# Antibody replacements against a bacterial SnoaL-like domain-containing protein

Target sequence: MLTQEAIKELAIDWYKKLDVHVPMVEVLPLLADAELEMVFPEATVYGYAGFEGWFQRVIRIFFDEVHTVKSVESEISGDKATVKVVVQWEASVWNAPEPFSKRIKCDAFQTWEVKLNDAGKVIISKYIVDGLEYHEGSATL

Starting antibody Fv, numbered sequentially along each chain: VH: EVQLQESGAELMKPGASVKISCKATGYSITSRWMEWIKQRPGHSLEWIGEIFPGTGRTYYNEKVKGKVTFTADASSNTAYMQLSSLTSEDSAVYYCARGNYYPGYWGQGTTLTVSS VL: DIELTQSPATLSVTPGDSVSLSCRASQSIFSSLHWYQQKSHESPRLLIKYASESMSGIPSRFSGSGSGTDFTLSINSVETEDFGVYFCQQSDGIPRTFGGGTKLDIK

Predicted starting complex, target first:
Amino acid sequence: MLTQEAIKELAIDWYKKLDVHVPMVEVLPLLADAELEMVFPEATVYGYAGFEGWFQRVIRIFFDEVHTVKSVESEISGDKATVKVVVQWEASVWNAPEPFSKRIKCDAFQTWEVKLNDAGKVIISKYIVDGLEYHEGSATL
Amino acid sequence: EVQLQESGAELMKPGASVKISCKATGYSITSRWMEWIKQRPGHSLEWIGEIFPGTGRTYYNEKVKGKVTFTADASSNTAYMQLSSLTSEDSAVYYCARGNYYPGYWGQGTTLTVSS
Amino acid sequence: DIELTQSPATLSVTPGDSVSLSCRASQSIFSSLHWYQQKSHESPRLLIKYASESMSGIPSRFSGSGSGTDFTLSINSVETEDFGVYFCQQSDGIPRTFGGGTKLDIK
Repeated sequence: MLTQEAIKELAIDWYKKLDVHVPMVEVLPLLADAELEMVFPEATVYGYAGFEGWFQRVIRIFFDEVHTVKSVESEISGDKATVKVVVQWEASVWNAPEPFSKRIKCDAFQTWEVKLNDAGKVIISKYIVDGLEYHEGSATL
Repeated sequence: EVQLQESGAELMKPGASVKISCKATGYSITSRWMEWIKQRPGHSLEWIGEIFPGTGRTYYNEKVKGKVTFTADASSNTAYMQLSSLTSEDSAVYYCARGNYYPGYWGQGTTLTVSS
Repeated sequence: DIELTQSPATLSVTPGDSVSLSCRASQSIFSSLHWYQQKSHESPRLLIKYASESMSGIPSRFSGSGSGTDFTLSINSVETEDFGVYFCQQSDGIPRTFGGGTKLDIK
């Protein structure tokens, strides 16, 4: 049964996995495949294949990532929900051959669609980064 | 600079309706949520609800369901709150405010007095 | 609804004192807690967003801390301009809710 607690646990688990750059096999169970749509500032990707391309690029570019969940608000309808997430994202990036890395710190405002899969687990079927608000002193993308 | 200018004070009789306006400058109201907040004298702040003028989506506090209606006009960059079937319990200061889920920029407040 | 309980209701202090104002949520709201100052006959003013992030132009003597359910607004060395009412507000759920306020009075 889909609950607000399960959705909050999904959000926490998702960002923990992103922070430590887990292997793909550990992230994919949190995502739909055929209907997965992810909208990032730089690209829209679909399914596991699209996510893999995005994820492999991100883990090469960004390091020392920290996601801090600020809000998880959901509207549940049956076994589906629309979720609004606010998460603080920190990451470092190094543009070779620059002598120093740059630090990004921003709030990401996101809209997800989640649902229960056949095994009764909550998965993300739509993941939209609606916008970023950079903190003072942050590098920008 | 973001500014929110509310309509002037209202003196109303029980049973009437009133429409409070909130004109925004310094940004487009279609890009942000607009919050509406009530404050009775000597009391805390009470959230009435919010509207996203870009889509017309609204959320209302259940305590005011059926009493309050939000609208917005993108061409005049103005949000509106209508209160119906006024009672003395509606006497308060009403604020509009803008923020991403929290009121960061506040109007000056509109005092509504409902007297018999 | 997410209930926010502020304590104390009134706090009487002498300018120069340091104080802490408490806000407790009825359930975890992560860091979706914001602090406002309201002086007599004025609109509220946002001081701190997301528990600890000071708004531009807010004196450094104001700071916020906490996450989950327990939040604190600290004022180091209170000044006469700081007297008024302080409210906390949560944005993790609908309806958005405010605490009952803490009145900061001169002793």

All structures and effects on binding were computational judgments of a modelled interface, not measurements.

## The heavy-chain loops and their neighbors

The computed result for heavy Trp33 to Phe with light Ser31 to Asn was impaired binding. Trp33 had only grazed target Lys84, and Ser31 target Val69 and Lys70. The variant could not be placed reliably, and such faint contacts implicated neither replacement in particular.

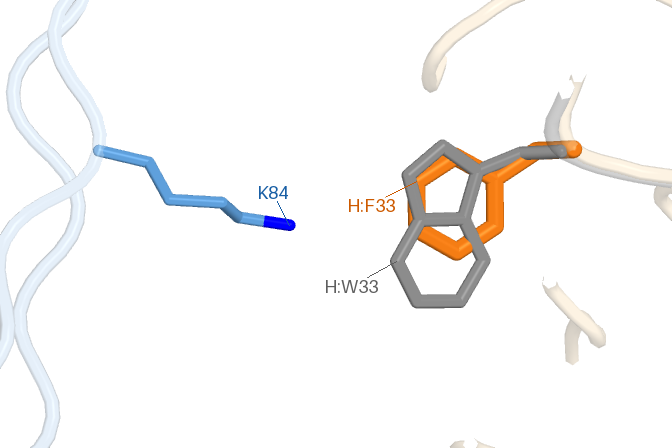
Heavy Trp33 to Phe near target Lys84, overlaid on the earlier pose, with old side chains gray, new ones orange and target residues blue. Each close-up shows one of several predicted models, with close polar atoms joined by dashes; a bond that most other predictions lack is treated as absent in the text.

Once heavy Asn100 to Arg was introduced, the predicted interaction weakened. Asn100 had rested against target Phe109 and hydrogen-bonded to target Glu133. Arginine left the binding position uncertain, perhaps because it was too long for this spot. The starting design remained the running best.

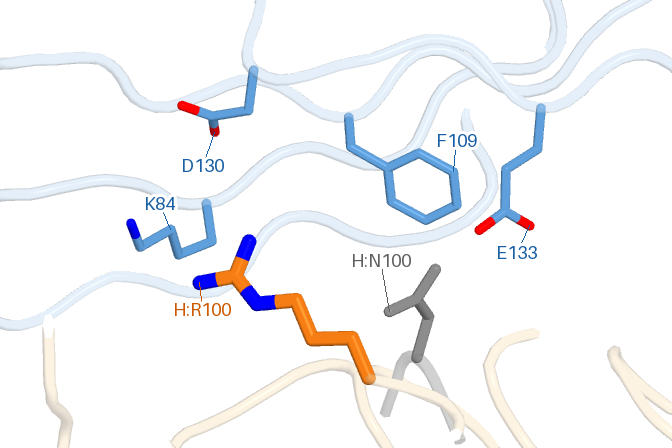
Heavy Asn100 to Arg with target Lys84, Phe109, Asp130 and Glu133.

## The light-chain loops and nearby heavy-chain contacts

Following light Ser28 to Tyr, modelled affinity increased greatly. Serine had scarcely reached target Lys8, whereas Tyr28 formed a backbone hydrogen bond to it, and light Phe30 gained contact with target Ser71. The ring may have helped indirectly by settling CDR-L1. This design became the running best.

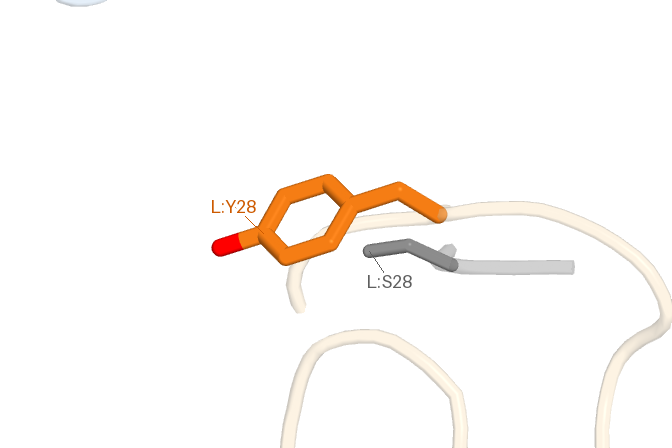
Light Ser28 to Tyr, with no target residue close enough to draw.

Predicted affinity for the design combining heavy Tyr59 to Phe and light Phe30 to Ile went down sharply, and no dependable complex emerged. Tyr59 had hydrogen-bonded to target Glu75, while Phe30 had lain against target Lys8, Ile12 and Val69 through Val72, spanning helix and strand. Losing either the tyrosine hydroxyl or the broad Phe30 ring could have been responsible.

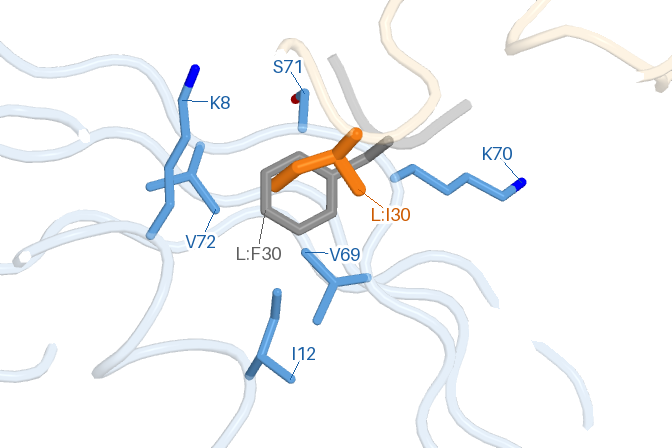
Light Phe30 to Ile with target Lys8, Ile12 and Val69 through Val72.

The calculation for light Tyr28 to His indicated severely impaired binding. The backbone hydrogen bond to target Lys8 survived, and light Ser91 added one to target Ser71. The contacts did not explain the loss, but they suggested that the Lys8 bond alone was not the source of tyrosine's advantage.

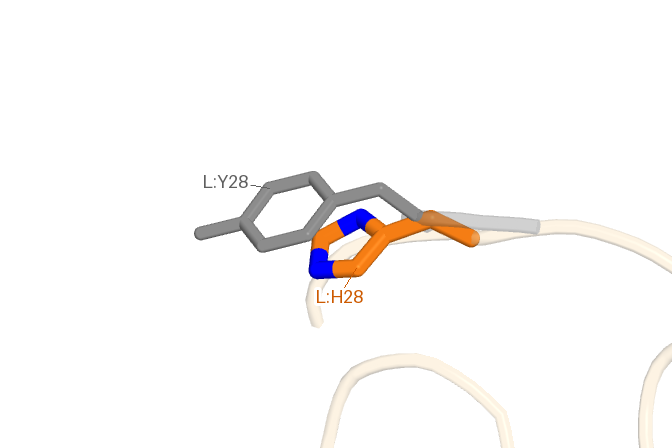
Light Tyr28 to His, with no target residue within drawing range.

With light Ile94 to Arg in place, the modelled interaction strengthened. Isoleucine had merely brushed target Glu73; arginine lay against it and formed a salt bridge and a backbone hydrogen bond. A long, positive side chain seemed to suit this acidic stretch of strand. Arg94 joined Tyr28 in the running best.

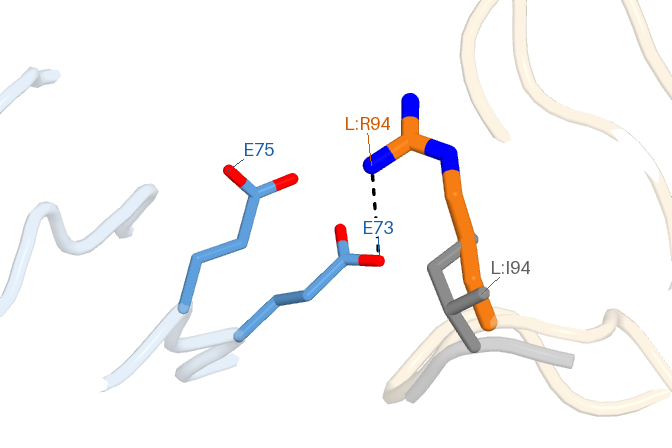
Light Ile94 to Arg with target Glu73 and Glu75.

## Around target Lys70

After heavy Asn100 to Arg together with light Ser32 to Ile, expected affinity fell far below the running best, leaving no credible placement. Asn100 had no consistent target contact by then, but Ser32 had hydrogen-bonded to the target Lys70 backbone and to target Ser71. Isoleucine added bulk and removed a hydroxyl, though Arg100 had already been unfavorable alone, so the blame could not be assigned.

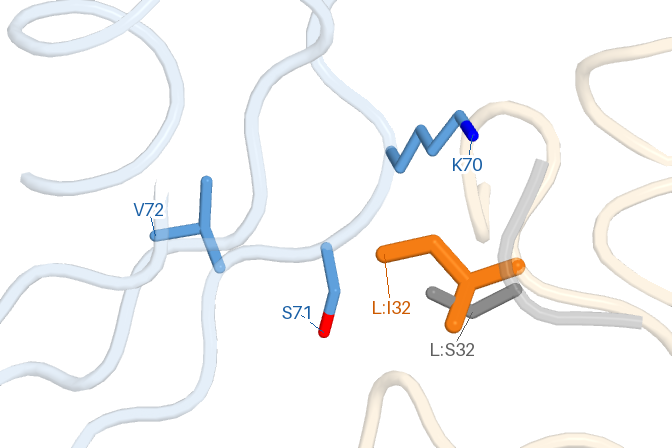
Light Ser32 to Ile, overlaid on the earlier pose, with target Lys70, Ser71 and Val72.

Predicted affinity for the light Ser31 to Asp variant dropped steeply. Aspartate kept serine's main-chain hydrogen bond with target Lys70 and added a salt bridge to it. Meanwhile, light Asp92 traded its hydrogen bond to target Ser71 for simple contact. These changes did not readily explain so large a loss; an extra charge pair was evidently no guarantee of improvement.

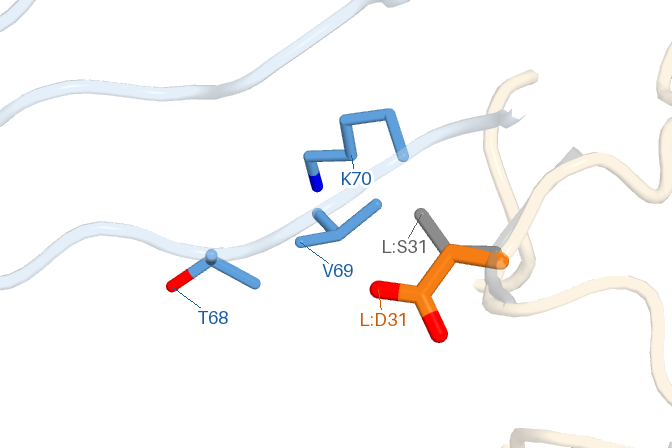
Light Ser31 to Asp with target Thr68, Val69 and Lys70.

The computed result for light Glu53 to Ser was heavily impaired binding. This CDR-L2 glutamate had formed a salt bridge with target Lys70, which serine hardly reached. Light Ser31 and Tyr50 gained packing, but light Asp92 and Arg94 lost hydrogen bonds along the target strand. The bridge probably outweighed any repulsion between Glu53 and nearby target Asp107.

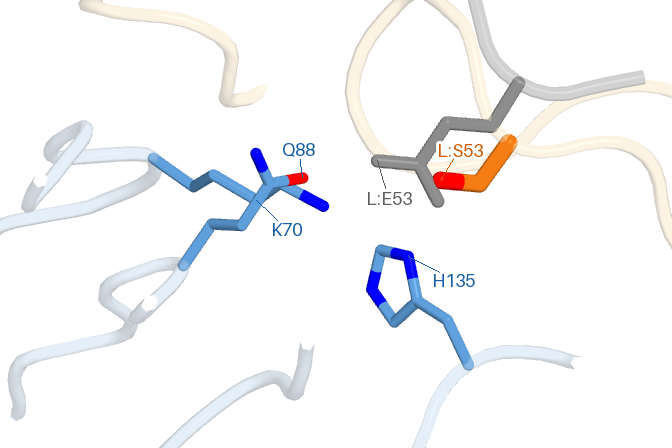
Light Glu53 to Ser with target Lys70, Gln88 and His135.

Once light Ser32 to Asp was introduced, the predicted interaction weakened drastically. Serine had sat within hydrogen-bonding distance of the target Lys70 backbone and Ser71, whereas aspartate gave no trustworthy arrangement. A larger, charged group was probably hard to accommodate so close to the strand.

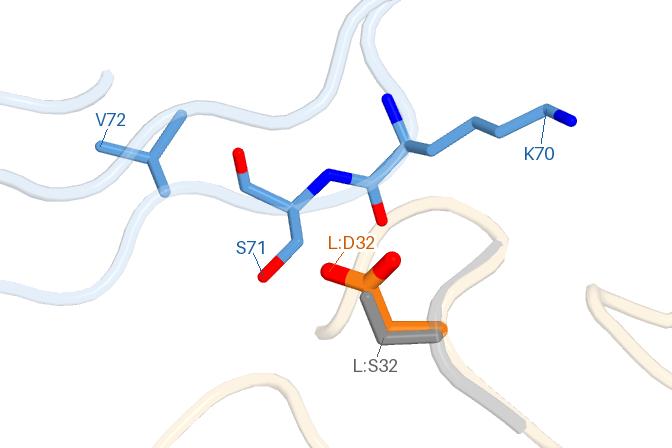
Light Ser32 to Asp, overlaid on the earlier pose, with target Lys70, Ser71 and Val72.

Following light Glu53 to Lys, modelled affinity decreased greatly, and the complex was poorly defined. Lysine might have complemented target Asp107, but it gave up the bridge to target Lys70 and presented a like charge instead. Together with the serine result, this argued for an acid here.

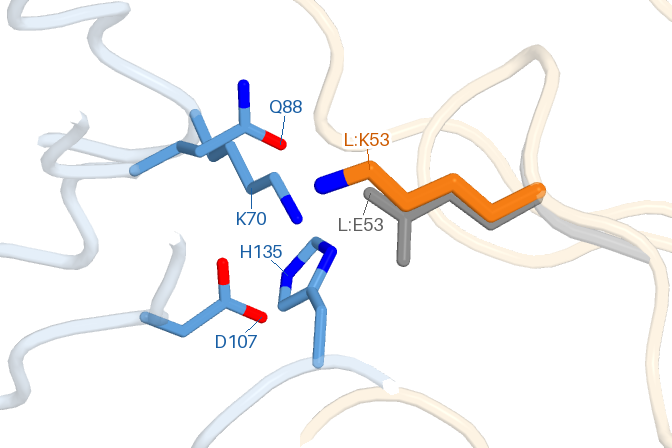
Light Glu53 to Lys, overlaid on the earlier pose, with target Lys70, Gln88, Asp107 and His135.

Expected affinity for the design pairing heavy Tyr59 to Gln with light Tyr50 to Asp went far down, with no convincing fit. Tyr59 had lain against and hydrogen-bonded to target Glu75, and Tyr50 had pressed against target Lys70. Polar substitutes might not have replaced the rings' flat surfaces, but their separate effects were unknown.

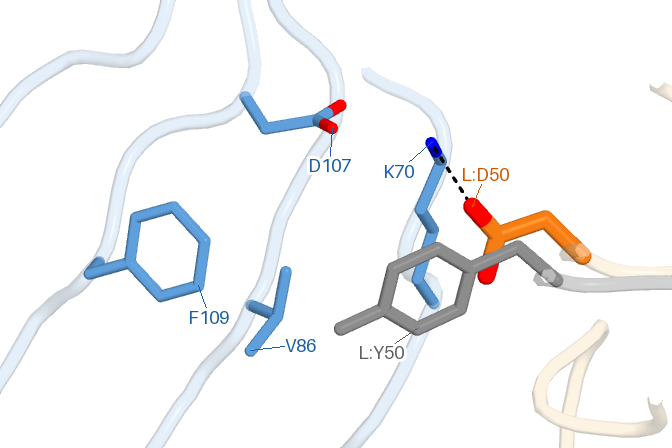
Light Tyr50 to Asp with target Lys70, Val86, Asp107 and Phe109.

## CDR-L3 and CDR-L1 along the target strand

The calculation for light Arg94 to Leu indicated greatly impaired binding. Leucine only skimmed target Glu73, giving up arginine's salt bridge, hydrogen bond and packing, and heavy Tyr101 lost contact with target Phe109. Leucine thus resembled the original isoleucine, supporting a preference for positive charge over hydrophobic bulk.

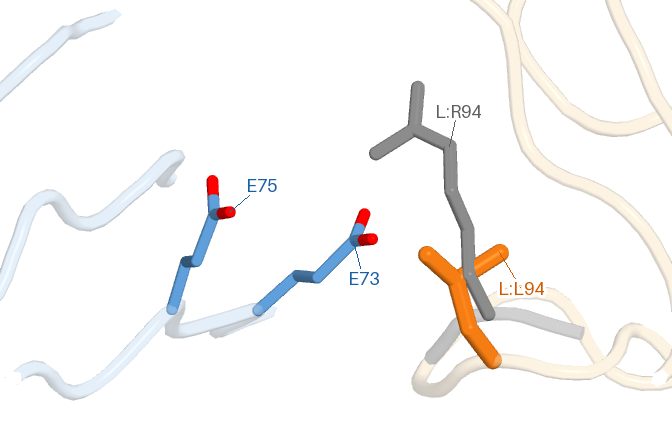
Light Arg94 to Leu with target Glu73 and Glu75.

With light Phe30 to Leu and light Ser31 to Met introduced together, the modelled interaction weakened. Leu30 kept target Lys8, Ser71 and Val72 but lost Ile12, Val69 and Lys70. Met31 preserved the main-chain bond to target Lys70 and added packing there. Elsewhere, light Arg94 gained a bridge to target Glu75, while light Asp92 lost hydrogen bonds to the strand. The smaller footprint at position 30 was a plausible but unisolated cause.

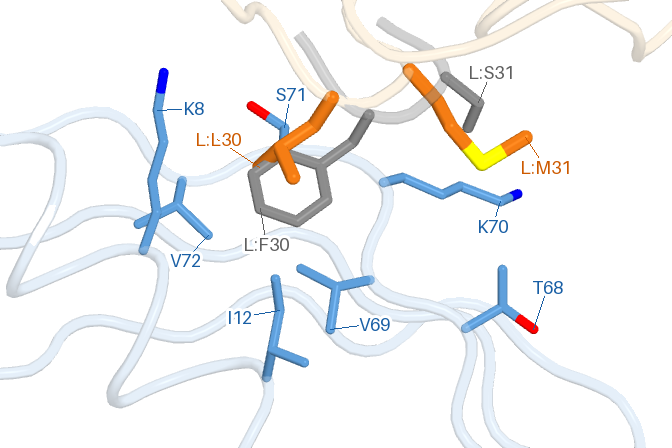
Light Phe30 to Leu and Ser31 to Met with target Lys8, Ile12 and Thr68 through Val72.

After light Ser32 to Asn, predicted affinity fell far short of the running best. Serine's close hydrogen bonding with target Lys70 and Ser71 gave way to an uncertain placement. Because neutral, polar asparagine fared poorly like aspartate, size seemed the likelier constraint than charge.

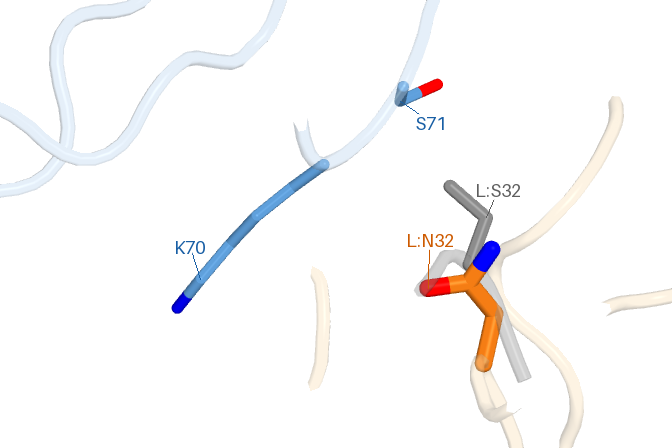
Light Ser32 to Asn with target Lys70 and Ser71.

Computed affinity for the design combining light Ser91 to Arg and light Gly93 to Ser went up. Before and after, both positions were only marginally in contact with target Glu73, as was position 91 with target Ser71. Light Ser31 and Tyr50 gained packing against target Lys70 and Val86, respectively, while light Ser32 and Asp92 lost some hydrogen bonds. Added positive charge or a stiffer loop might have helped, but the contacts did not explain the gain or separate the replacements. Both were kept.

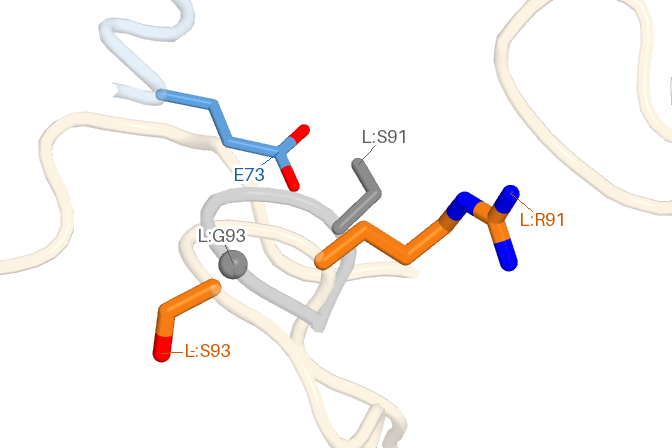
Light Ser91 to Arg and Gly93 to Ser with target Glu73.

## What the target favored

The best design overall carried light Tyr28, Arg91, Ser93 and Arg94, with the heavy chain unchanged. Its interface was confidently modelled, and it was predicted to bind far better than the start.

Final sequence: VH: EVQLQESGAELMKPGASVKISCKATGYSITSRWMEWIKQRPGHSLEWIGEIFPGTGRTYYNEKVKGKVTFTADASSNTAYMQLSSLTSEDSAVYYCARGNYYPGYWGQGTTLTVSS VL: DIELTQSPATLSVTPGDSVSLSCRASQYIFSSLHWYQQKSHESPRLLIKYASESMSGIPSRFSGSGSGTDFTLSINSVETEDFGVYFCQQRDSRPRTFGGGTKLDIK

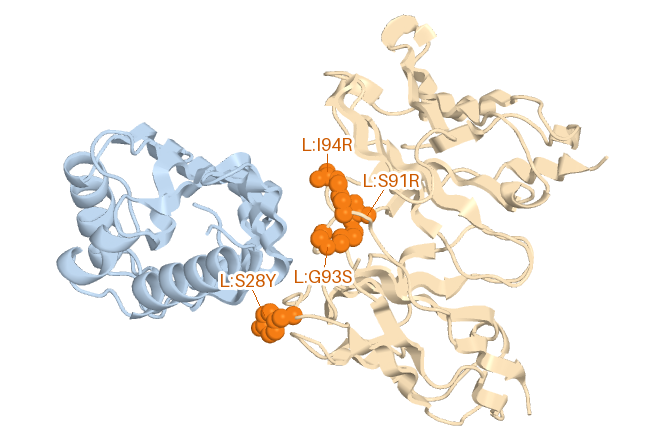
The final complex, target pale blue and binder pale orange, with side chains that differ from the start as orange spheres.

The predictions favored a light chain fitted closely along the target strand from Val69 to Glu73. Light Ser31 and Ser32 made main-chain bonds to target Lys70, and position 32 appeared to need a small side chain. Charges were matched at specific sites: light Glu53 with target Lys70, light Asp92 with target Lys8, and light Arg94 and Arg96 with target Glu73. The Asp92 and Arg96 pairings were never tested by replacement.

Aromatic residues completed the favored interface. Light Tyr28 outperformed serine and histidine, and light Phe30 spanned helix and strand. Light Tyr50 met target Lys70 and Val86, heavy Tyr59 met target Glu75, and heavy Tyr101 met target Val86 and Phe109, although none of these last four aromatics was varied alone.

The predictions argued against enlarging light Ser32, placing aspartate at light 31 or arginine at heavy 100, and removing the charge from light Glu53 or Arg94.